# Substitutions in an antibody Fv against a DUF971 protein

The target was a DUF971 domain-containing protein from the Terrabacteria group.

Target sequence: MSPISEIVNPIGVELDETARVMRIRWDDGHLGEWRWTDLRRACPCALCAGEGNLPGVVTLETYLTPEQTTMERVKWIGRYALAPIWADGHDTGLFTYLRLREICQCAEHLPSTDDA

Starting Fv, with heavy (HC) and light (LC) chains each numbered sequentially: VH: QVQLLESGGKLVKPGGSLRLSCAASGFTFSKHYMIWIRQAPGKGLEWISYILGDNRYAIYADSLMGRFTISRDNAKNSLYLQMNSLRTEDTAVYYCAREMDVPTSPKFVIDIIDHWGQGTLVTVSS VL: DIVMTQSPLSLPVTPGEPASISCRSSQSVVDMNGNNMLEWYLQKPGQSPQLLIYLASNRASGVPDRFSGSGSGTDFTLKISRVEAEDAGVYYCMQSVQTPYTFGGGTKVEIK

Modelled complex:
């Protein structure tokens, strides 16, 4: 529970196959949640999101197959980030912990105008 | 059979530049994160940098940031280290290494360094 | 950065006798899932490092069972139950819990 830094760190991770969400318990007590499909659409890799003047292949209108949106496993990358491993073999999208906190889909994470 | 073969090490003068290459074979290169590690003569091992599955994510030792650039070409199964503004303290054998996924549970994986290349010697001297 | 401290720096050993190498980290190397992110490598004379032990206690493929790793958190030990001539070299511990990955200073094991 003791914060080593001001950066929030995960202390537990769950992949819920029925709800198709990833949940993270953070060391500040918050429970974060992300739908697998939304994480795939937010994949930051060069192929999915684009790089420079090269457009990405994943947009809001792109049809994503079940295999592209099924999160089979998660790889930890130091105390820095995680990378989903998708059923289509895609594993190049790195989500920093800071980024995951920014895009959390829980109601408590996005109050209307308060600083919480 | 996993093979990593470094090349490009040679004698260069201080302030010079050099690019090292690492040819990978015997595995699906694009599926593995890659690392450069160096060893000065008679000294211990020092991590330099690591690159994920593509060129968007590279992390460097702070003392080397700005002088060295790690990159990869997945079509050529090759890892590179561009070294600029070389100093005598950069004299070392440079190793490339790969990381391998190890499952820690059915749903979670971590990486470990499981294989090192032979090394290539860089000497920085006037 | 996590500082890894090995002892002893040099370890002369008679063939057939046990050897023990200590590695201490300046902070915990346990990840968020409880794994000890600690590896042991052997660098034989004139060779590149090779993996011996991963996750503190698991032997890599092809590593003889005379090698064992133990410990948790910040204190780790590599043991060789009966040292053989081919075990000579420099042993390094490494943490991989966070970047930069950092190595211990090495322990040189010398036979006789």
């Amino acid at each position: 529970m003791s914060p080593i830094s001001e950066i929030v760190n995960p202390i537990g991770v769950e992949l819920d196959e029925t709800a198709r969400v990833m949940r993270i318990r953070w060391d500040d007590g918050h429970l974060g949640e992300w739908r697998w499909t939304d994480l795939r659409r937010a994949c930051p890799c060069a192929l999915c999101a684009g790089e420079g003047n090269l457009p990405g292949v994943v947009t809001l209108e792109t049809y994503l197959t079940p295999e592209q949106t099924t999160m089979e496993r998660v790889k930890w990358i130091g105390r820095y980030a995680l990378a989903p491993i998708w059923a289509d073999g895609h594993d190049t999208g790195l989500f920093t912990y800071l980024r995951l906190r920014e895009i959390c889909q829980c109601a408590e994470h996005l109050p209307s105008t308060d600083d919480a | 059979q996993v093979q990593l073969l470094e090349s490009g090490g040679k004698l260069v003068k201080p302030g010079g530049s050099l690019r090292l290459s690492c040819a990978a074979s015997g595995f699906t290169f694009s599926k593995h994160y890659m690392i450069w590690i160096r060893q000065a003569p008679g000294k211990g091992l020092e991590w330099i940098s690591y690159i994920l599955g593509d060129n968007r994510y590279a992390i460097y030792a702070d003392s080397l940031m700005g002088r060295f650039t790690i990159s990869r070409d997945n079509a050529k199964n090759s890892l590179y280290l561009q070294m600029n503004s070389l100093r005598t303290e950069d004299t070392a054998v440079y190793y490339c290494a790969r990381e391998m996924d190890v499952p820690t549970s059915p749903k979670f994986v971590i990486d470990i360094i499981d294989h090192w290349g032979q090394g290539t010697l860089v000497t920085v001297s006037s | 950065d996590i500082v890894m401290t090995q002892s002893p720096l040099s370890l002369p050993v008679t063939p057939g006798e046990p050897a023990s190498i200590s590695c201490r980290s300046s902070q915990s190397v346990v990840d968020m899932n409880g794994n000890n992110m600690l590896e042991w490598y052997l660098q034989k004379p004139g060779q590149s490092p090779q993996l011996l032990i991963y996750l503190a206690s698991n032997r890599a493929s092809g590593v003889p069972d005379r090698f064992s790793g133990s410990g948790s958190g910040t204190d780790f030990t590599l043991k060789i139950s009966r040292v053989e001539a081919e075990d000579a070299g420099v042993y390094y511990c490494m943490q991989s819990v966070q970047t930069p990955y950092t190595f211990g200073g090495g322990t040189k094991v010398e036979i006789k």

All structures and binding effects described here were computed, not measured.

## Round 1: HC F108Y

HC Phe108, in CDR-H3, lay against target Val13, Val74 and Trp76. With tyrosine there, predicted affinity fell, and the starting design remained the reference. The variant could not be placed reliably on the target, but a plausible reason was that this greasy patch offered a buried hydroxyl no partner.

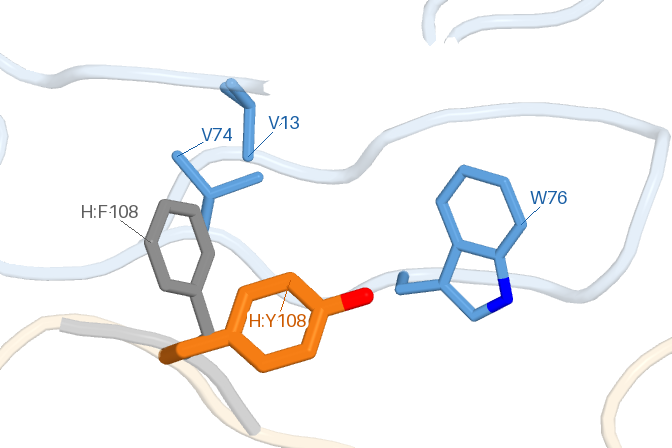
HC F108Y beside target Val13, Val74 and Trp76, with the old side chain gray, the new one orange and target residues blue. Each close-up shows one of several predicted models, with close polar atoms joined by dashes; the text counts only contacts that most of the models share.

## Round 2: HC Y57H

HC Tyr57, in CDR-H2, rested on target Leu94. Histidine made a better predicted binder, which became the reference. The smaller ring kept the Leu94 contact, while neighboring HC Arg56 lost its hydrogen bond to the backbone of target Cys45. The contacts did not explain the gain.

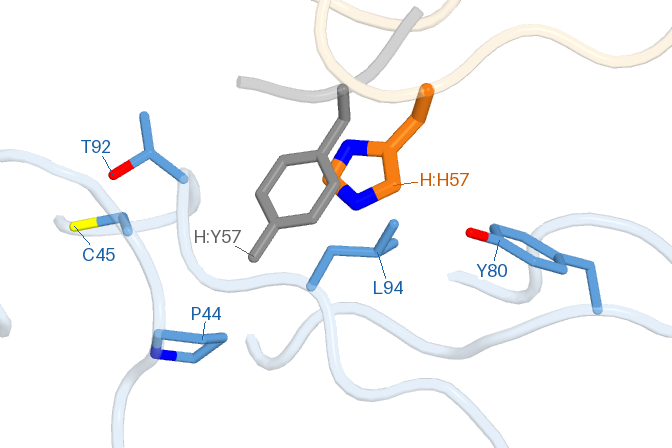
HC Y57H with target Pro44, Cys45, Tyr80, Thr92 and Leu94.

## Round 3: HC P103E / LC N33F

HC Pro103, in CDR-H3, had no consistent partner, and LC Asn33, in CDR-L1, only grazed target Val13. Computed binding went up sharply, and both substitutions were carried forward.

HC Glu103 formed a salt bridge with target Arg73, and LC Phe33 settled against target Val13 and Trp76. HC Tyr50 also gained a hydrogen bond to the backbone of target Gly78, though some packing was lost elsewhere. Pairing a charge and covering a hydrophobic patch could each have helped, and their shares could not be separated.

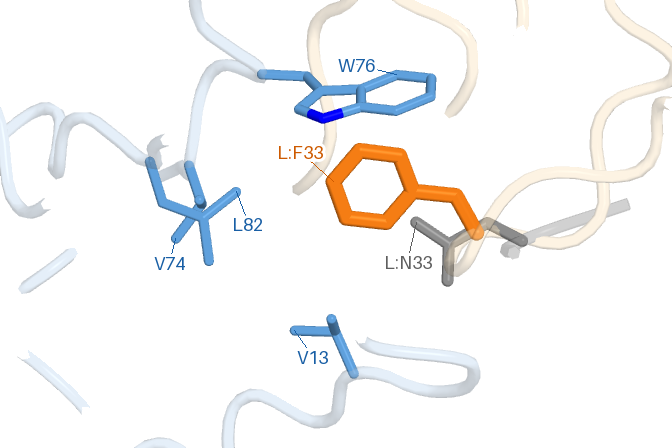
LC N33F with target Val13, Val74, Trp76 and Leu82.

## Round 4: HC I59V / HC V109M

HC Ile59, in CDR-H2, made no lasting contact in the reference. HC Val109, in CDR-H3, paired its backbone with those of target Val74 and Trp76 and leaned on target Lys75. The calculation strongly disfavored the combination, and it was dropped.

HC Val59 touched target Tyr80, and HC Met109 preserved the valine's contacts. However, HC Lys107 lost its hydrogen bond to the backbone of target Leu15, and HC Asp111 its salt bridge with target Arg79. Replacing a β-branched residue, well suited to strand pairing, may have unsettled the loop, although neither substitution was tested alone.

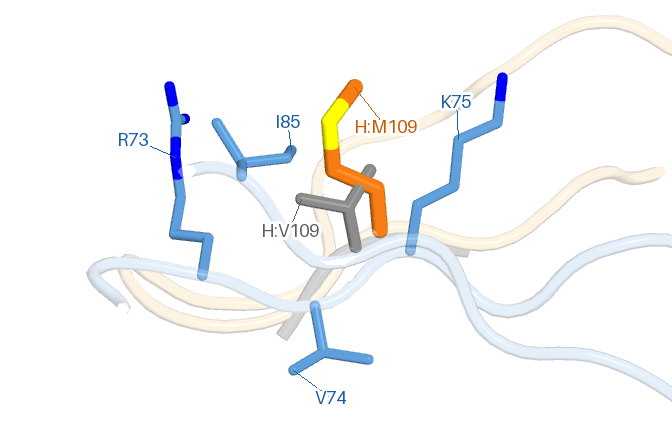
HC V109M with target Arg73, Val74, Lys75 and Ile85.

## Round 5: HC D101A

HC Asp101, in CDR-H3, sat against target Lys75 and formed a salt bridge with it. Alanine left predicted affinity about level, so the reference stood. It scarcely reached the lysine, but HC Asp111 switched its salt bridge from target Arg79 to Lys75, which probably cushioned the loss.

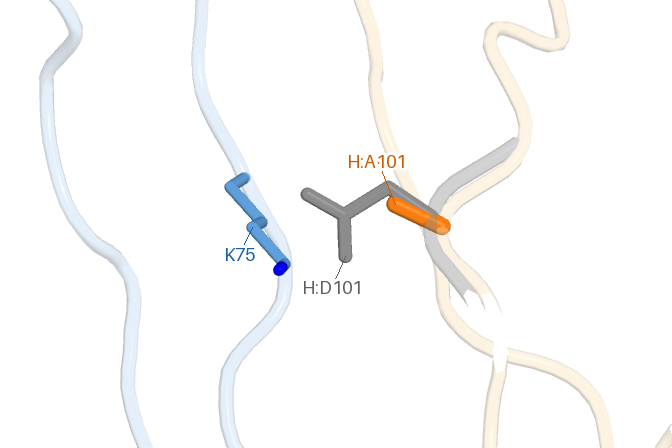
HC D101A with target Lys75.

## Round 6: HC R56K / LC F33Y

HC Arg56, in CDR-H2, formed a salt bridge with target Glu51, while LC Phe33 covered target Val13 and Trp76. The variant was a much poorer predicted binder and was not kept.

HC Lys56 lost the bridge and merely brushed target Pro44 and Gly50. LC Tyr33 retained target Val13 but lost Trp76, and HC Asp111 let go of target Arg79. A hydroxyl may again have been unwelcome on the hydrophobic patch, though either substitution could have contributed.

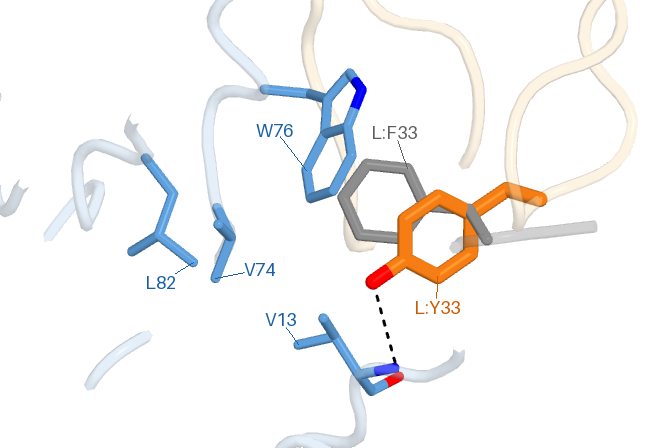
LC F33Y with target Val13, Val74, Trp76 and Leu82.

## Round 7: HC I59L

HC Ile59, still without a regular partner, was changed to leucine. Computed binding hardly moved, and the reference kept isoleucine. The leucine reached target Tyr80 to no evident benefit. This tolerance suggested that HC V109M had been the costlier substitution in round 4.

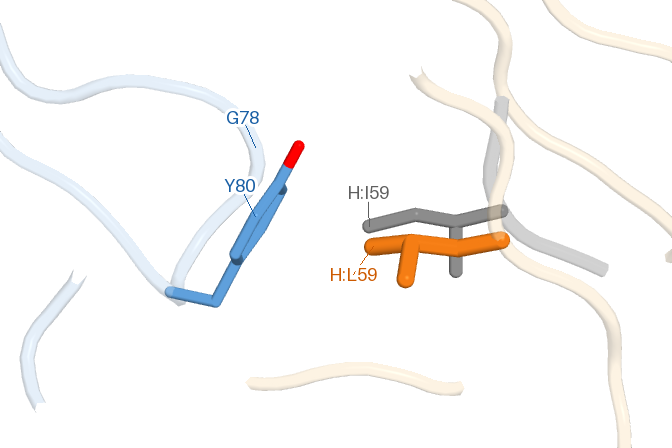
HC I59L with target Gly78 and Tyr80.

## Round 8: LC V97I / LC Y101G

In CDR-L3, LC Val97 lightly touched target Trp76 and Arg79, while LC Tyr101 lay against that arginine and hydrogen-bonded to it. Predicted affinity fell, and the pair was set aside.

LC Ile97 made only glancing contact with target Gly78 and Arg79, and LC Gly101 had no stable contact. Removing the ring and hydroxyl that held the arginine seemed the likelier cause, perhaps compounded by glycine's flexibility, but that substitution was not isolated.

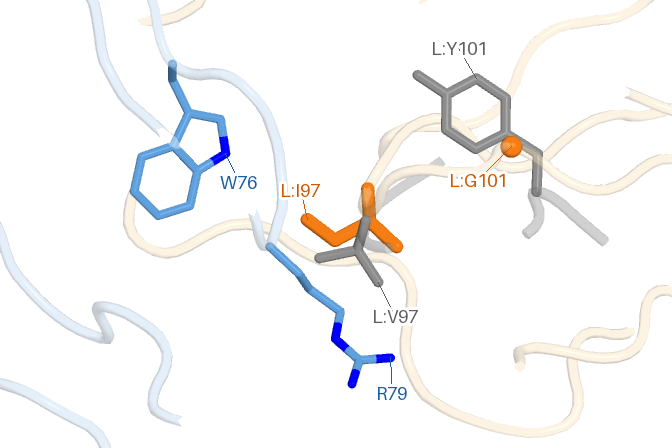
LC V97I / LC Y101G with target Trp76 and Arg79.

## Round 9: HC P106R / HC D111E

In CDR-H3, HC Pro106 skimmed target Glu72 and Arg73, and HC Asp111 held target Arg79 through a salt bridge and a backbone hydrogen bond. The pair was disfavored by the calculation, leaving the reference unchanged.

HC Arg106 remained as peripheral as the proline. HC Glu111 bridged both target Lys75 and Arg79, but HC Phe108 lost contact with target Val13. Losing the rigid proline or lengthening the acid may have shifted the loop, costing more in hydrophobic fit than the added charge pairing returned.

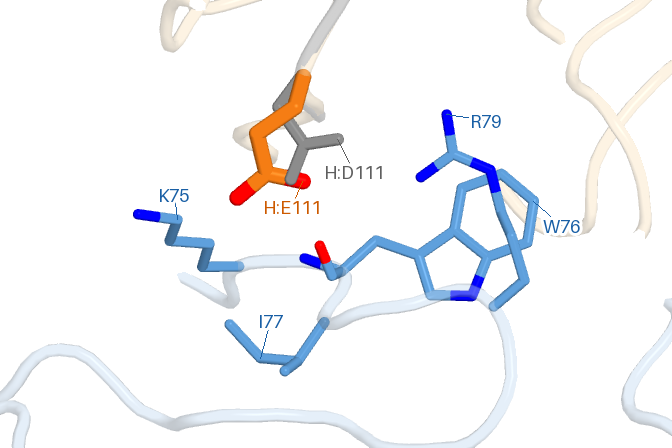
HC D111E with target Lys75, Trp76, Ile77 and Arg79.

## Round 10: LC M32F

LC Met32, in CDR-L1, nestled among target Pro10, Ile11, Gly12, Val13, Trp76 and Leu82, with a main-chain hydrogen bond to Val13. With phenylalanine, computed binding went down steeply, so methionine stayed.

The ring touched target Asn9, Pro10 and Trp76, the hydrogen bond disappeared, and the Fv shifted on the target. A rigid ring apparently could not fit where the flexible methionine had.

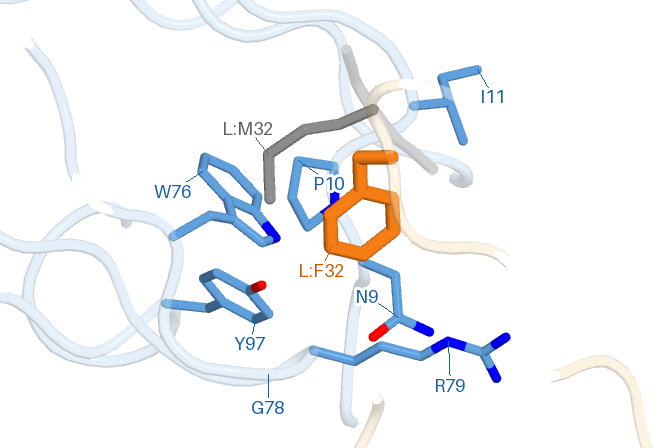
LC M32F with target residues including Asn9, Pro10, Ile11 and Trp76.

## Round 11: HC L52M

HC Leu52, in CDR-H2, leaned on target Ile77. Methionine gave a poorer predicted binder and was not retained. It reached target Tyr80 as well as Ile77, but HC Tyr50 and HC Lys107 lost their hydrogen bonds to the backbones of target Gly78 and Leu15. The extra reach may not have repaid those losses or the cost of ordering a floppier side chain.

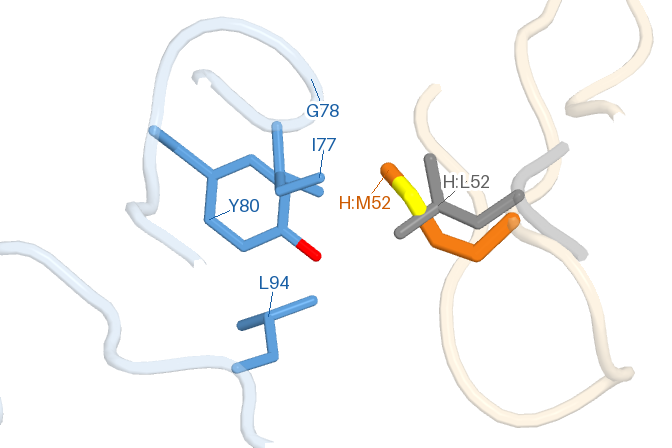
HC L52M with target Ile77, Gly78, Tyr80 and Leu94.

## Round 12: LC M32N

LC Met32, lodged between the target's Pro10–Val13 stretch, Trp76 and Leu82, was changed to asparagine. Predicted affinity fell a long way, and the reference stood.

The asparagine contacted only target Pro10, the main-chain hydrogen bond was lost, and the Fv moved again. Together with round 10, this suggested that the site needed a side chain that was both hydrophobic and pliable.

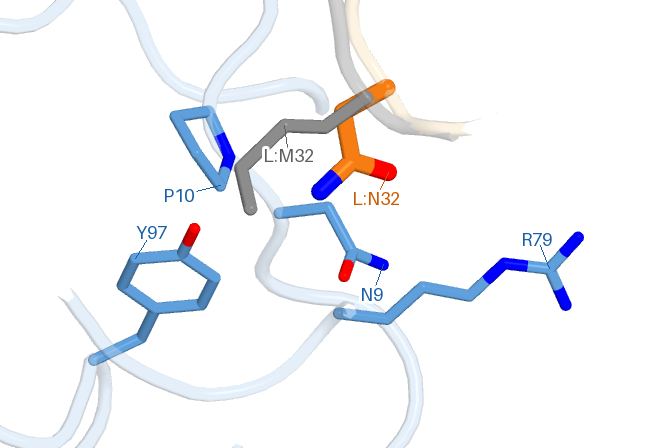
LC M32N with target Asn9, Pro10, Arg79 and Tyr97, the old binder superimposed on the new pose.

## Round 13: HC R56L

HC Arg56, the salt-bridge partner of target Glu51, was changed to leucine. The calculation had no real preference, and arginine stayed. The leucine found no consistent contact, so the bridge appeared dispensable, as exposed ion pairs often are. That made LC F33Y the stronger suspect in round 6, without proving it.

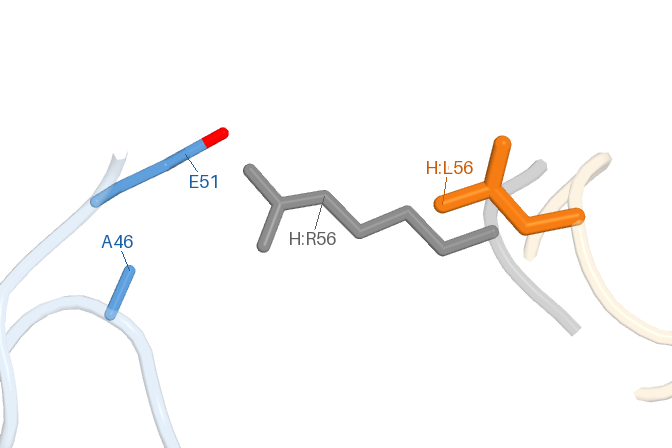
HC R56L with target Ala46 and Glu51.

## Round 14: HC D101A / LC D31N

HC Asp101 was paired with target Lys75, and LC Asp31, in CDR-L1, lay against target Trp76. Predicted affinity rose, and this variant became the reference.

As in round 5, HC Ala101 hardly touched target Lys75, and HC Asp111 took over the bridge. LC Asn31 stayed against target Trp76. Because HC D101A alone had been neutral against the same reference, the gain pointed to LC D31N, at least in this combination. A neutral amide was probably cheaper than a carboxylate to desolvate beside the indole.

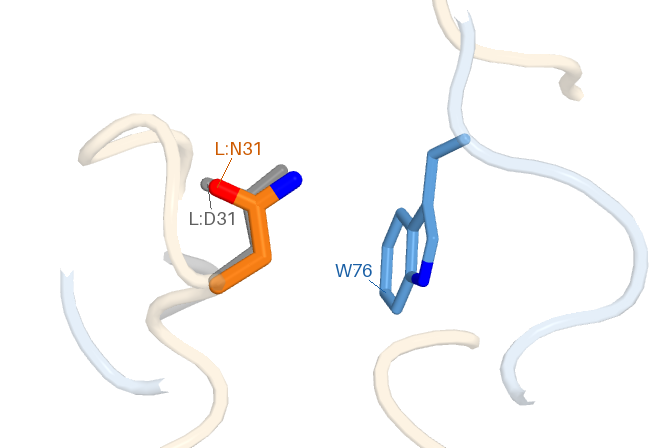
LC D31N with target Trp76.

## Round 15: HC I59M

In the new reference, HC Ile59 rested on target Tyr80. Computed binding was essentially unchanged with methionine, which was not adopted. It only brushed the tyrosine, again suggesting that this contact counted for little.

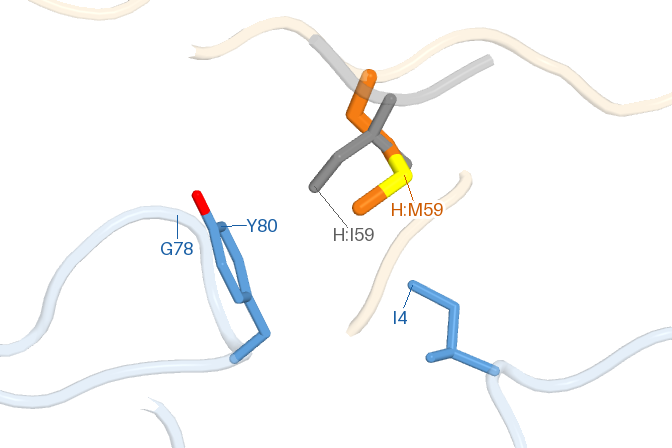
HC I59M with target Ile4, Gly78 and Tyr80.

## The final design: HC Y57H / HC D101A / HC P103E / LC D31N / LC N33F

The best design was the reference from round 14, a far better predicted binder than the starting Fv, with a confidently modelled interface.

Final sequence: VH: QVQLLESGGKLVKPGGSLRLSCAASGFTFSKHYMIWIRQAPGKGLEWISYILGDNRHAIYADSLMGRFTISRDNAKNSLYLQMNSLRTEDTAVYYCAREMAVETSPKFVIDIIDHWGQGTLVTVSS VL: DIVMTQSPLSLPVTPGEPASISCRSSQSVVNMFGNNMLEWYLQKPGQSPQLLIYLASNRASGVPDRFSGSGSGTDFTLKISRVEAEDAGVYYCMQSVQTPYTFGGGTKVEIK

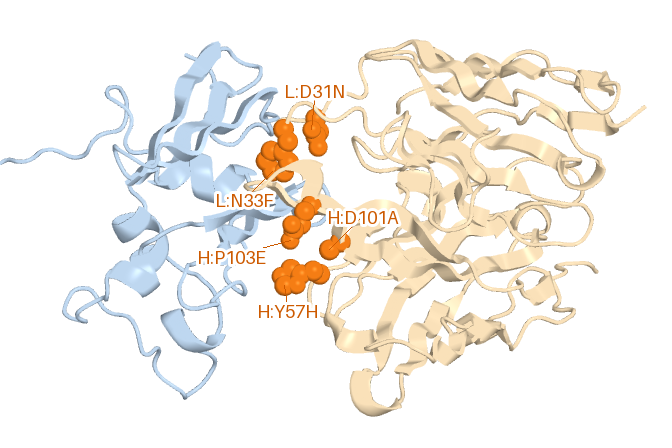
The final complex, with the target pale blue, the binder pale orange and side chains that differ from the start as orange spheres.

## What this target wants from a binder

The predictions favored nonpolar cover for target Val13, Val74 and Trp76, supplied by phenylalanines at HC 108 and LC 33, with a neutral amide at LC 31. They strongly preferred flexible methionine at LC 32 to phenylalanine or asparagine. Tyrosine was disfavored at HC 108 and, in a paired substitution, at LC 33.

Beside that patch, favored designs kept HC Val109 paired with the target strand, HC Leu52 on target Ile77 and LC Tyr101 on target Arg79. Methionine was disfavored at HC 52, as were pairs that included HC V109M or LC Y101G, and the CDR-H3 pair HC P106R / HC D111E.

Charges were matched by HC Glu103, HC Lys107 and HC Asp111, facing target Arg73, Glu17 and Lys75 respectively. Yet the salt bridges at HC 56 and HC 101 were expendable, and HC 59 accepted leucine or methionine. Overall, the predictions favored preserving the hydrophobic fit and backbone pairing over adding contacts at the rim.